# Reshaping a minibinder for a xanthine dehydrogenase accessory factor

A phenylalanine sits on a helix of the target, its aromatic ring set among charged lysines and glutamates. It marks the site on the xanthine dehydrogenase accessory factor from Fusobacteriales where a 92-residue minibinder is modelled to dock. Every structure and binding effect described here is computed, and none is measured.

Target sequence: MEELILKKILENLENHKKVALVTLTDVGGSTPRDTGSLMLVWENGETYGSIGGGKVEYFVTGEAVEALKQNTDRNFEHSLTPDGDLEMQCGGTVKGFIKIFRPNEKIVIAGGGHVGEKVLELAKFLGFTCEVIDDREDYIDKPSLQKADKITVGFYKDIVKDAAIDENTYVVIATKSHITDLEFVKEVLKTKARYIGTIGSRKKQIFLREELLQDGFSAEDIKRIYGPVGINISNQMPEEIAVSILAEILMVKNGGTTEHRKLEDSIVDNIVQKHLK

Starting binder sequence: GNSSKGLFERYPKEHMRYFLTFLRIMLDDDDNTAIVVPGSRDNRSYVDIFLSNGETFTLTDEDLERLYYLFQNTEFGSFAEFDRLLRELRNR

Computed backbone of the complex, before any changes:
Amino acid sequence: MEELILKKILENLENHKKVALVTLTDVGGSTPRDTGSLMLVWENGETYGSIGGGKVEYFVTGEAVEALKQNTDRNFEHSLTPDGDLEMQCGGTVKGFIKIFRPNEKIVIAGGGHVGEKVLELAKFLGFTCEVIDDREDYIDKPSLQKADKITVGFYKDIVKDAAIDENTYVVIATKSHITDLEFVKEVLKTKARYIGTIGSRKKQIFLREELLQDGFSAEDIKRIYGPVGINISNQMPEEIAVSILAEILMVKNGGTTEHRKLEDSIVDNIVQKHLK
Amino acid sequence: GNSSKGLFERYPKEHMRYFLTFLRIMLDDDDNTAIVVPGSRDNRSYVDIFLSNGETFTLTDEDLERLYYLFQNTEFGSFAEFDRLLRELRNR
């Protein structure tokens, strides 16, 4: 049973699907359930394995579905008495844990040039699954790109469907041409990509948005684009640009800000004043 | 392509639209807006530029070829080269 559960978890992760693992950590009183019982739960409510069935399994399955939607591990505890939260007759308690297994977040890099190479390098360091897309045929064998989990060569307008872009995908667009940047961003806007970043100056960003509006994209669509890509810390080096891009991606991923952690000068001043007393 | 044809006839119309939009945006700033008027004369492309400050100038087919080459390249630094060339052509 345990081996099959592990295999199913791995298969789901390889297919970019999340799954919850439910286990009982403590059982008390007169209950048919065993500590260490295992069950998998999917977002659609399907299950594999069991934690003992019945009312407990029904409610815990619901809790696991909610945990999957929120991407949040959870503890649970239920009383099995008539006056408990499940209003059961068998007596006892169950405690358990819901662990969310989800695939690594994915970065798709359109353009394997100088910036794309450094984005790839940093993204791999940070643990992302990385795919590189380029229309230049010799880039499949380019040594600096071999860290990628997948390299795809083809026309940008045709290749987006092969990238399997979903709500856990972050897209960085840095192709060699304004035209190919525009072609690719049009296709990415049709996806649920969590992040769409485009390299280039403020004037390039105006250009992209004007052409997208001309092609029928909405104001809401074009506001999805992070452009110029990255937080405002770079000084033009590809390495520093890559850091600024990944910092912005991490802000989106983790719900962060660009606010400094430095202690405010007013607080430091107060500490100084107290010291001088 | 064919050197006897102007730029606007040698490339897809959609790509020329992108280029002309980009050119206008590069000429726009806080104090000045640009009207970009493409044309053809003696089988050569040109663009007349009208700025809101009253300034006008014309980009010849050869000028457009140079700018379009830079427009096709977004490699690090080529944006600055486009801008520098455009300023040079404006001031000649």

That phenylalanine is target Phe207, and the binder's first helix lies across it. Each round mutates the best design so far and is judged against it.

## Round 1: R24A and Q72M

Binder Arg24, in the first helix, forms a salt bridge with target Glu210. Binder Gln72, in the second, hydrogen-bonds through its backbone to target Ser177.

Adding R24A and Q72M should make binding much weaker, so both are dropped. No reliable bound arrangement emerges. Losing the salt bridge is a plausible cause, but the two mutations cannot be separated here.

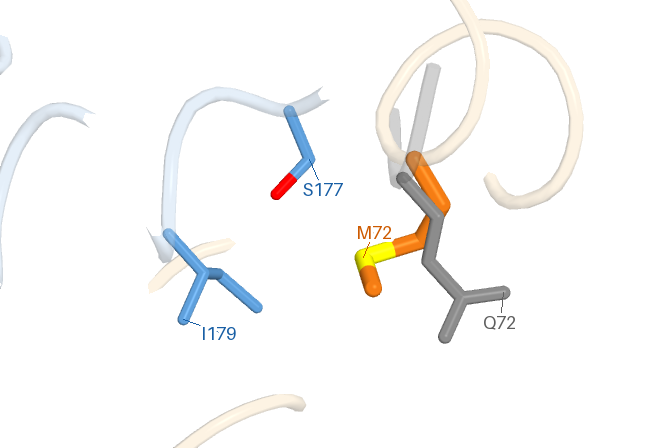
Q72M near target Ser177 and Ile179, with the old side chain gray, the new one orange and target residues blue. Dashes in these pictures mark polar contacts in a single prediction; some don't hold up in repeat predictions, and the text doesn't count them.

## Round 2: M26W and T74I

The backbone of binder Met26, in the first helix, hydrogen-bonds to target Lys203. Binder Thr74, in a loop, hydrogen-bonds to the target backbone from Thr175 to Ser177 and rests against Lys176, Ser177 and His178.

Honestly, this mutant looks like a large step backward in the prediction. Its placement becomes uncertain. Isoleucine lacks threonine's hydroxyl and tryptophan adds considerable bulk, so either could be responsible.

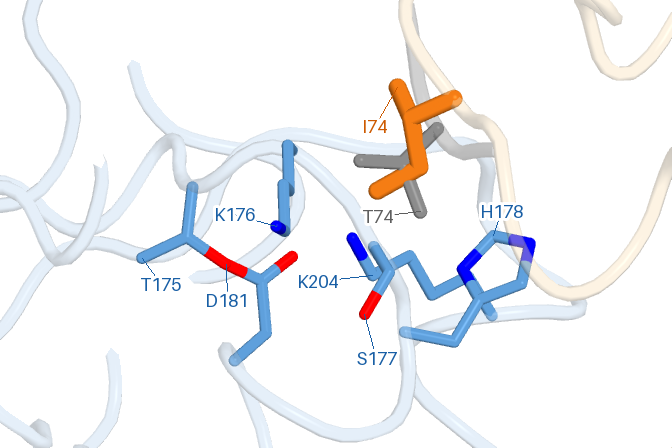
T74I with target Thr175, Lys176, Ser177, His178, Asp181 and Lys204.

## Round 3: F22N

Binder Phe22, in the first helix, lies against the rings of target His178 and Phe207.

With F22N, binding drops sharply, per the model, and no convincing complex forms. A small, polar asparagine probably cannot replace the broad nonpolar surface that meets those rings.

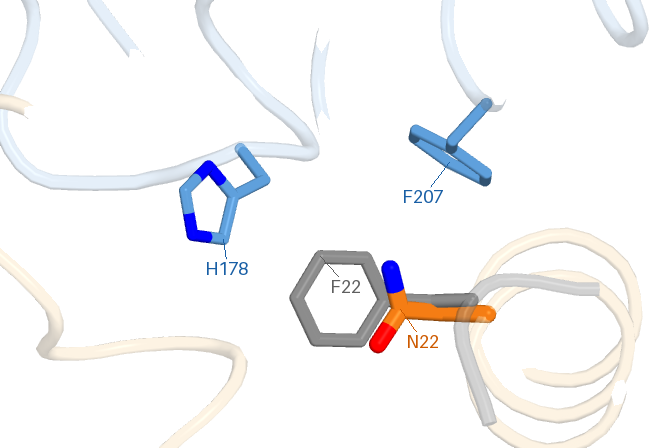
F22N with target His178 and Phe207.

## Round 4: R17Y and L27V

In the binder's first helix, Arg17 forms salt bridges with target Glu211 and Asp215 and touches Gln214. Binder Leu27 only grazes target Lys203.

Adding R17Y and L27V is expected to weaken binding. Tyrosine touches Glu211 and Gln214 but makes no salt bridge, while valine still grazes Lys203. Binder Glu14 also loses its bridge to target Lys186. The likeliest explanation is that this acidic patch prefers a positive partner.

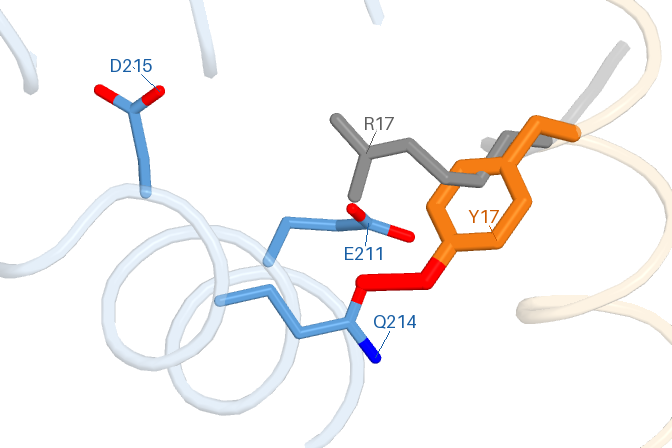
R17Y with target Glu211, Gln214 and Asp215.

## Round 5: E14Q and F71N

Binder Glu14, in the first helix, pairs with target Lys186 but sits near the similarly charged Asp215. Binder Phe71, in the second helix, contacts target His178, Ile179 and Phe207.

This mutant looks like a major setback in the model, which cannot place it with confidence. Stripping a ring from the hydrophobic cluster may be the greater cost, though E14Q also removes a charge pair.

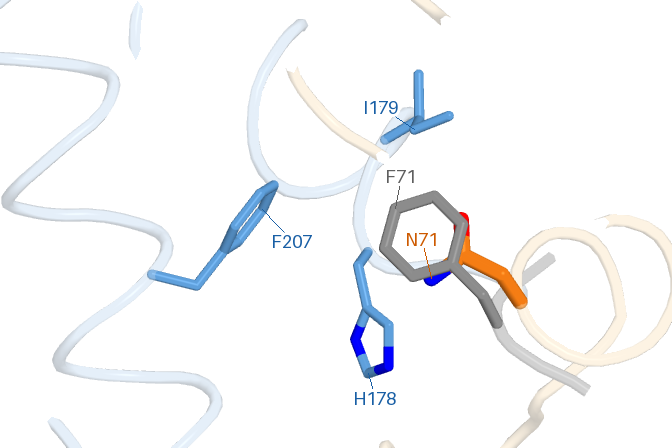
F71N with target His178, Ile179 and Phe207.

## Round 6: I25L

Binder Ile25, in the first helix, nestles among target Lys203, Ile206, Phe207 and Glu210, and its backbone hydrogen-bonds to Lys203.

With I25L, modelled binding drops. Leucine keeps the hydrogen bond but no longer packs against Lys203, and some contacts shift elsewhere. The two side chains are isomers, so the position of the branch appears to matter.

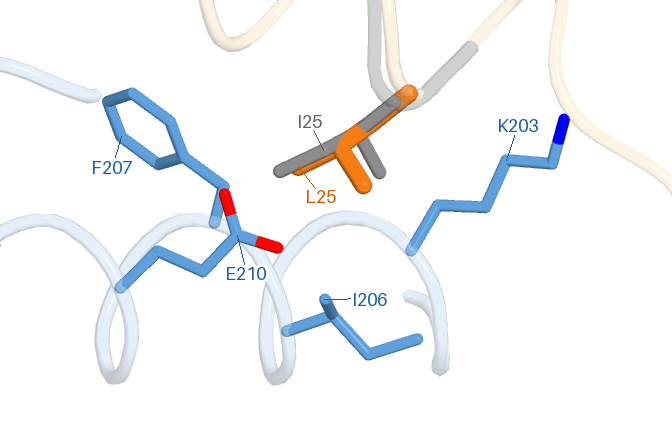
I25L with target Lys203, Ile206, Phe207 and Glu210.

## Round 7: D28E

Binder Asp28, in the loop after the first helix, makes a backbone hydrogen bond to target Lys203.

Adding D28E is predicted to make binding tighter, and this becomes the best design so far. Glutamate keeps the same backbone bond, while binder Ile25 and Thr74 lose hydrogen bonds to target Lys203 and Ser177, respectively. The contacts do not explain the gain.

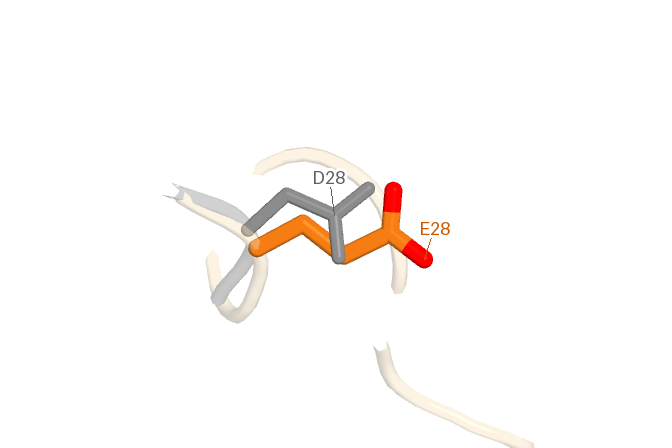
D28E, with no target residue near enough to be drawn.

## Round 8: R24I

On the design carrying D28E, this mutation replaces binder Arg24, the salt-bridge partner of target Glu210.

Honestly, the R24I mutant looks like a large computed loss. Isoleucine finds no lasting contact with the target. This time the change is isolated, suggesting that arginine's reach and positive charge are both useful here.

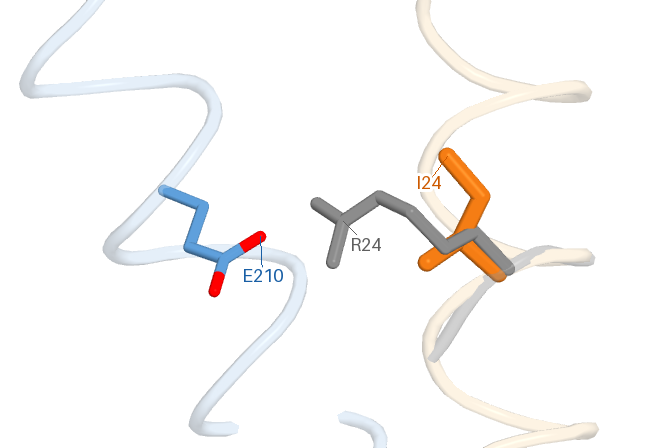
R24I with target Glu210.

## Round 9: Y18H

Binder Tyr18, in the first helix, touches target Ile179, Leu182, Phe207 and Glu211 and hydrogen-bonds to Lys186.

With Y18H, binding falls, per the model. Histidine keeps those packing partners but hydrogen-bonds to Glu211 instead, and binder Gln72 loses its bond to target Ser177. The longer tyrosine probably fills the space better while reaching the lysine.

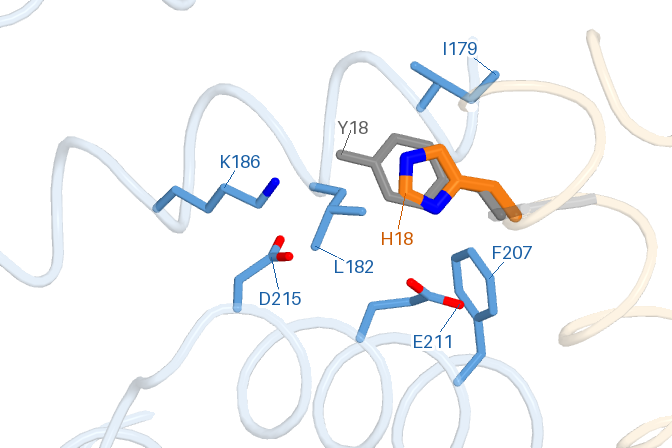
Y18H with target Ile179, Leu182, Lys186, Phe207, Glu211 and Asp215.

## Round 10: R24L and I25V

Binder Arg24 pairs with target Glu210, while its neighbor Ile25 contacts target Lys203, Ile206, Phe207 and Glu210.

Adding R24L and I25V is expected to weaken binding greatly. The model finds no dependable docking. The loss resembles the earlier replacements of Arg24, although this round alone cannot tell what valine contributes.

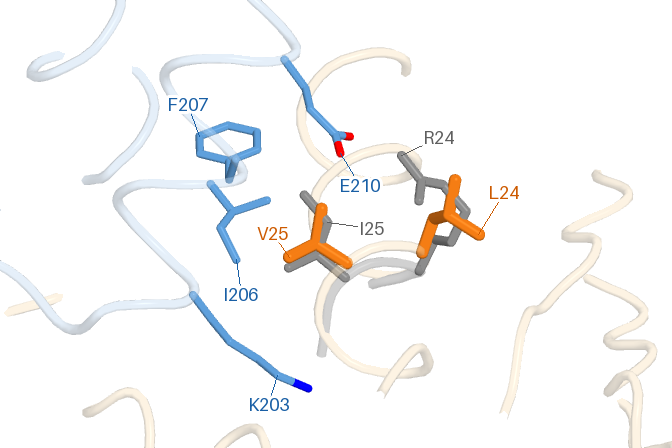
R24L and I25V with target Lys203, Ile206, Phe207 and Glu210.

## Round 11: F79D

Binder Phe79, in the third helix, leans on target Ser201 and Lys203.

The F79D mutant looks like an improvement in the prediction and is carried forward with D28E. Aspartate still touches Ser201 and now hydrogen-bonds to both it and target His178. This polar corner, with lysines nearby, seems to suit a carboxylate better than a hydrophobic ring.

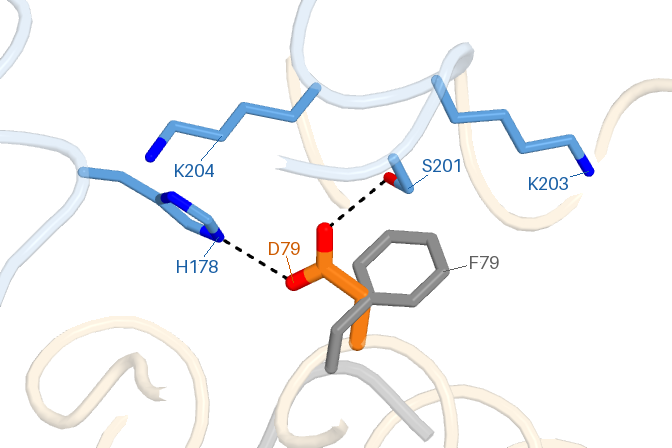
F79D with target His178, Ser201, Lys203 and Lys204.

## Round 12: I25Q

Binder Ile25 still sits among target Lys203, Ile206, Phe207 and Glu210.

With I25Q, computed binding drops steeply. Glutamine hydrogen-bonds to Glu210 and regains the backbone bond to Lys203, but packs only against Ile206 and Phe207. The new bonds apparently cannot repay the lost packing and the cost of taking an amide out of water.

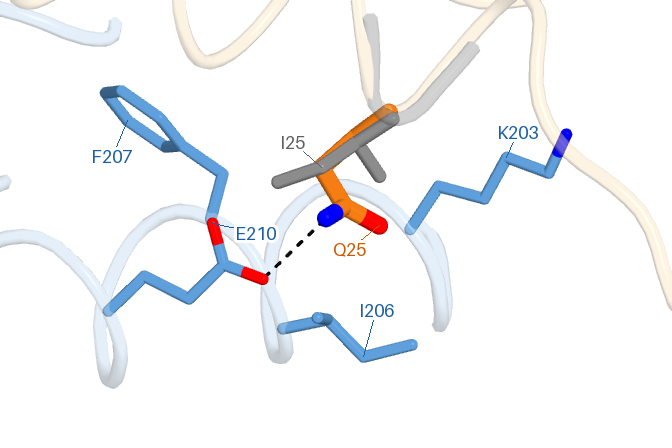
I25Q with target Lys203, Ile206, Phe207 and Glu210.

## Round 13: T21F and I25F

Binder Thr21 touches target Phe207 and Glu211 and hydrogen-bonds to the latter. One helical turn along, binder Ile25 also meets Phe207 and its neighbors.

Adding T21F and I25F should make binding far weaker, according to the model. No trustworthy complex results. Two large rings may crowd this closely fitted helix face, though neither is tested alone.

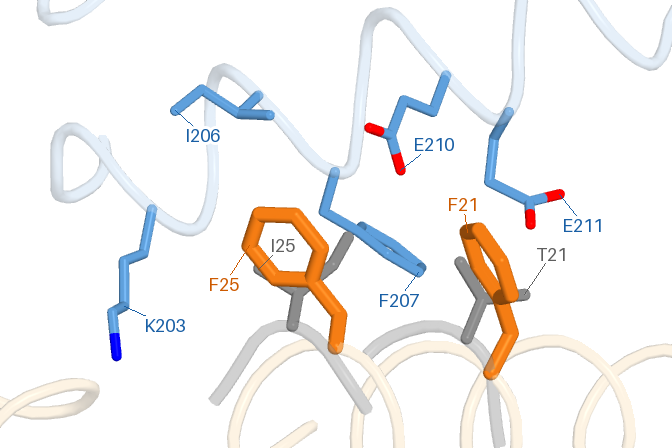
T21F and I25F with target Lys203, Ile206, Phe207, Glu210 and Glu211.

## Round 14: H15M and Y18E

Binder His15, in the first helix, rests on target Ile179. Binder Tyr18 now contacts target Leu182, Phe207 and Glu211 and hydrogen-bonds to Lys186.

Honestly, this mutant looks like a predicted step backward. Methionine makes no consistent contact. Glutamate touches Ile179 and Phe207 but brings negative charge near Glu211, which also loses its contacts with binder Thr21. Repulsion and lost packing may both contribute.

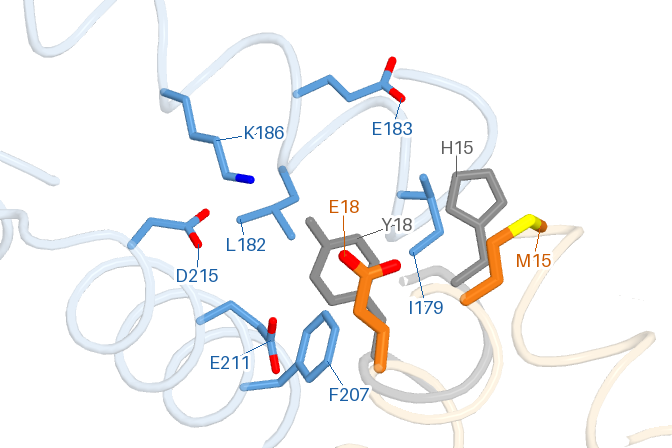
H15M and Y18E with target residues including Ile179, Leu182, Lys186, Phe207 and Glu211.

## Round 15: F50T and F76G

Binder Phe50 lies in the second strand and Phe76 in a loop. Neither is in steady contact with the target.

With F50T and F76G, binding rises, per the model, and both join the best design so far. Neither new residue engages the target steadily, so contacts offer no explanation. Glycine might let the loop settle differently, but the credit belongs to the pair.

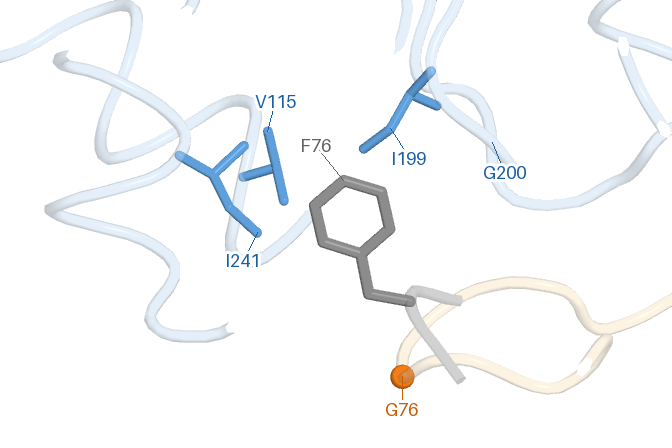
F76G with target Val115, Ile199, Gly200 and Ile241.

## Round 16: I25V

Binder Ile25, against target Lys203, Ile206, Phe207 and Glu210, now changes to valine with no accompanying mutation.

Adding I25V should leave predicted binding about the same, so isoleucine stays. Valine touches only Lys203 and Ile206. Unlike leucine and glutamine, it branches at the beta carbon and preserves the Lys203 packing, which may be why it is tolerated. This points toward R24L as the main problem in round 10.

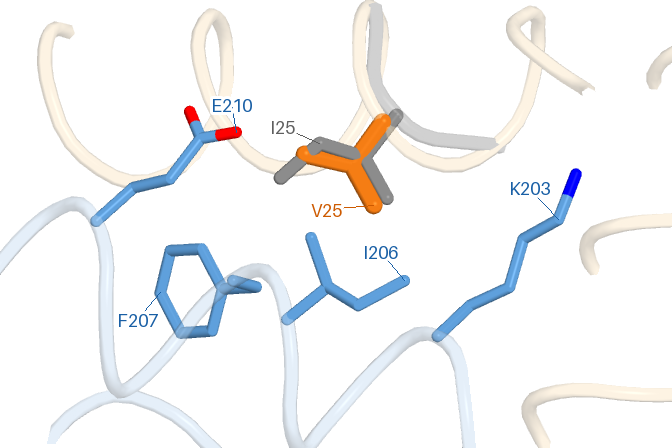
I25V with target Lys203, Ile206, Phe207 and Glu210.

## Round 17: F22I

Binder Phe22 contacts target His178 and Phe207.

The F22I mutant looks like a step backward in the model and is not kept. Isoleucine holds Phe207 but loses His178, and binder Thr74 loses a hydrogen bond to the backbone of target Lys176. Taken with F22N, this suggests that hydrophobicity does part of the job, while a ring spans both partners.

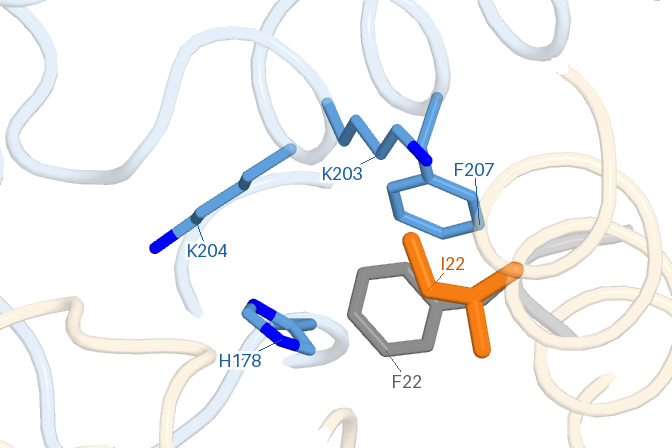
F22I with target His178, Lys203, Lys204 and Phe207.

## What this target wants from a binder

The best design overall carries D28E, F50T, F76G and F79D. It is predicted to bind far better than the starting design, with a confidently modelled interface.

Final binder sequence: GNSSKGLFERYPKEHMRYFLTFLRIMLEDDDNTAIVVPGSRDNRSYVDITLSNGETFTLTDEDLERLYYLFQNTEGGSDAEFDRLLRELRNR

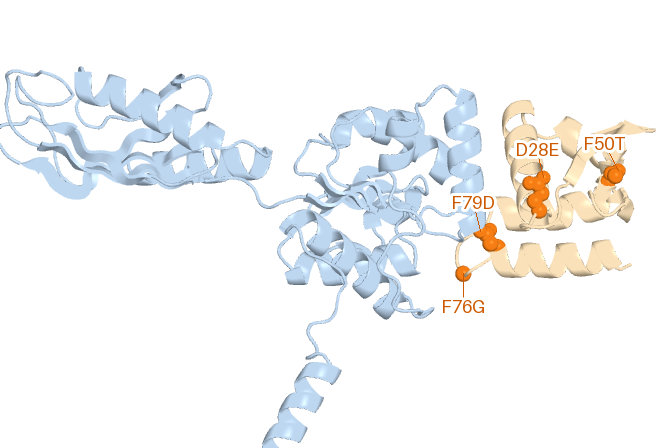
The whole final complex, with the target pale blue, the binder pale orange and side chains that differ from the start as orange spheres.

The predictions favor a snug hydrophobic cluster around target Phe207. The binder supplies it with aromatic Tyr18, Phe22 and Phe71, a compact Thr21, and a beta-branched isoleucine or valine at position 25. The evidence for Thr21 and Phe71 comes only from paired mutations.

Around that cluster, they favor complementary polar groups. Binder Arg24 meets target Glu210, and binder Asp79 hydrogen-bonds to target His178 and Ser201. Paired mutations also support keeping binder Arg17 opposite target Glu211 and Asp215, and binder Thr74 against the target loop at Lys176. Binder Glu28 and the pair Thr50 and Gly76 help for reasons the contacts leave open.

The predictions argue against removing those arginines, putting polar side chains at binder positions 22 or 25, shrinking the central rings, or placing bulky rings at positions 21 and 25 together. A binder is expected to do best with close nonpolar packing at the center of the site and matched charges and hydrogen bonds at its rim.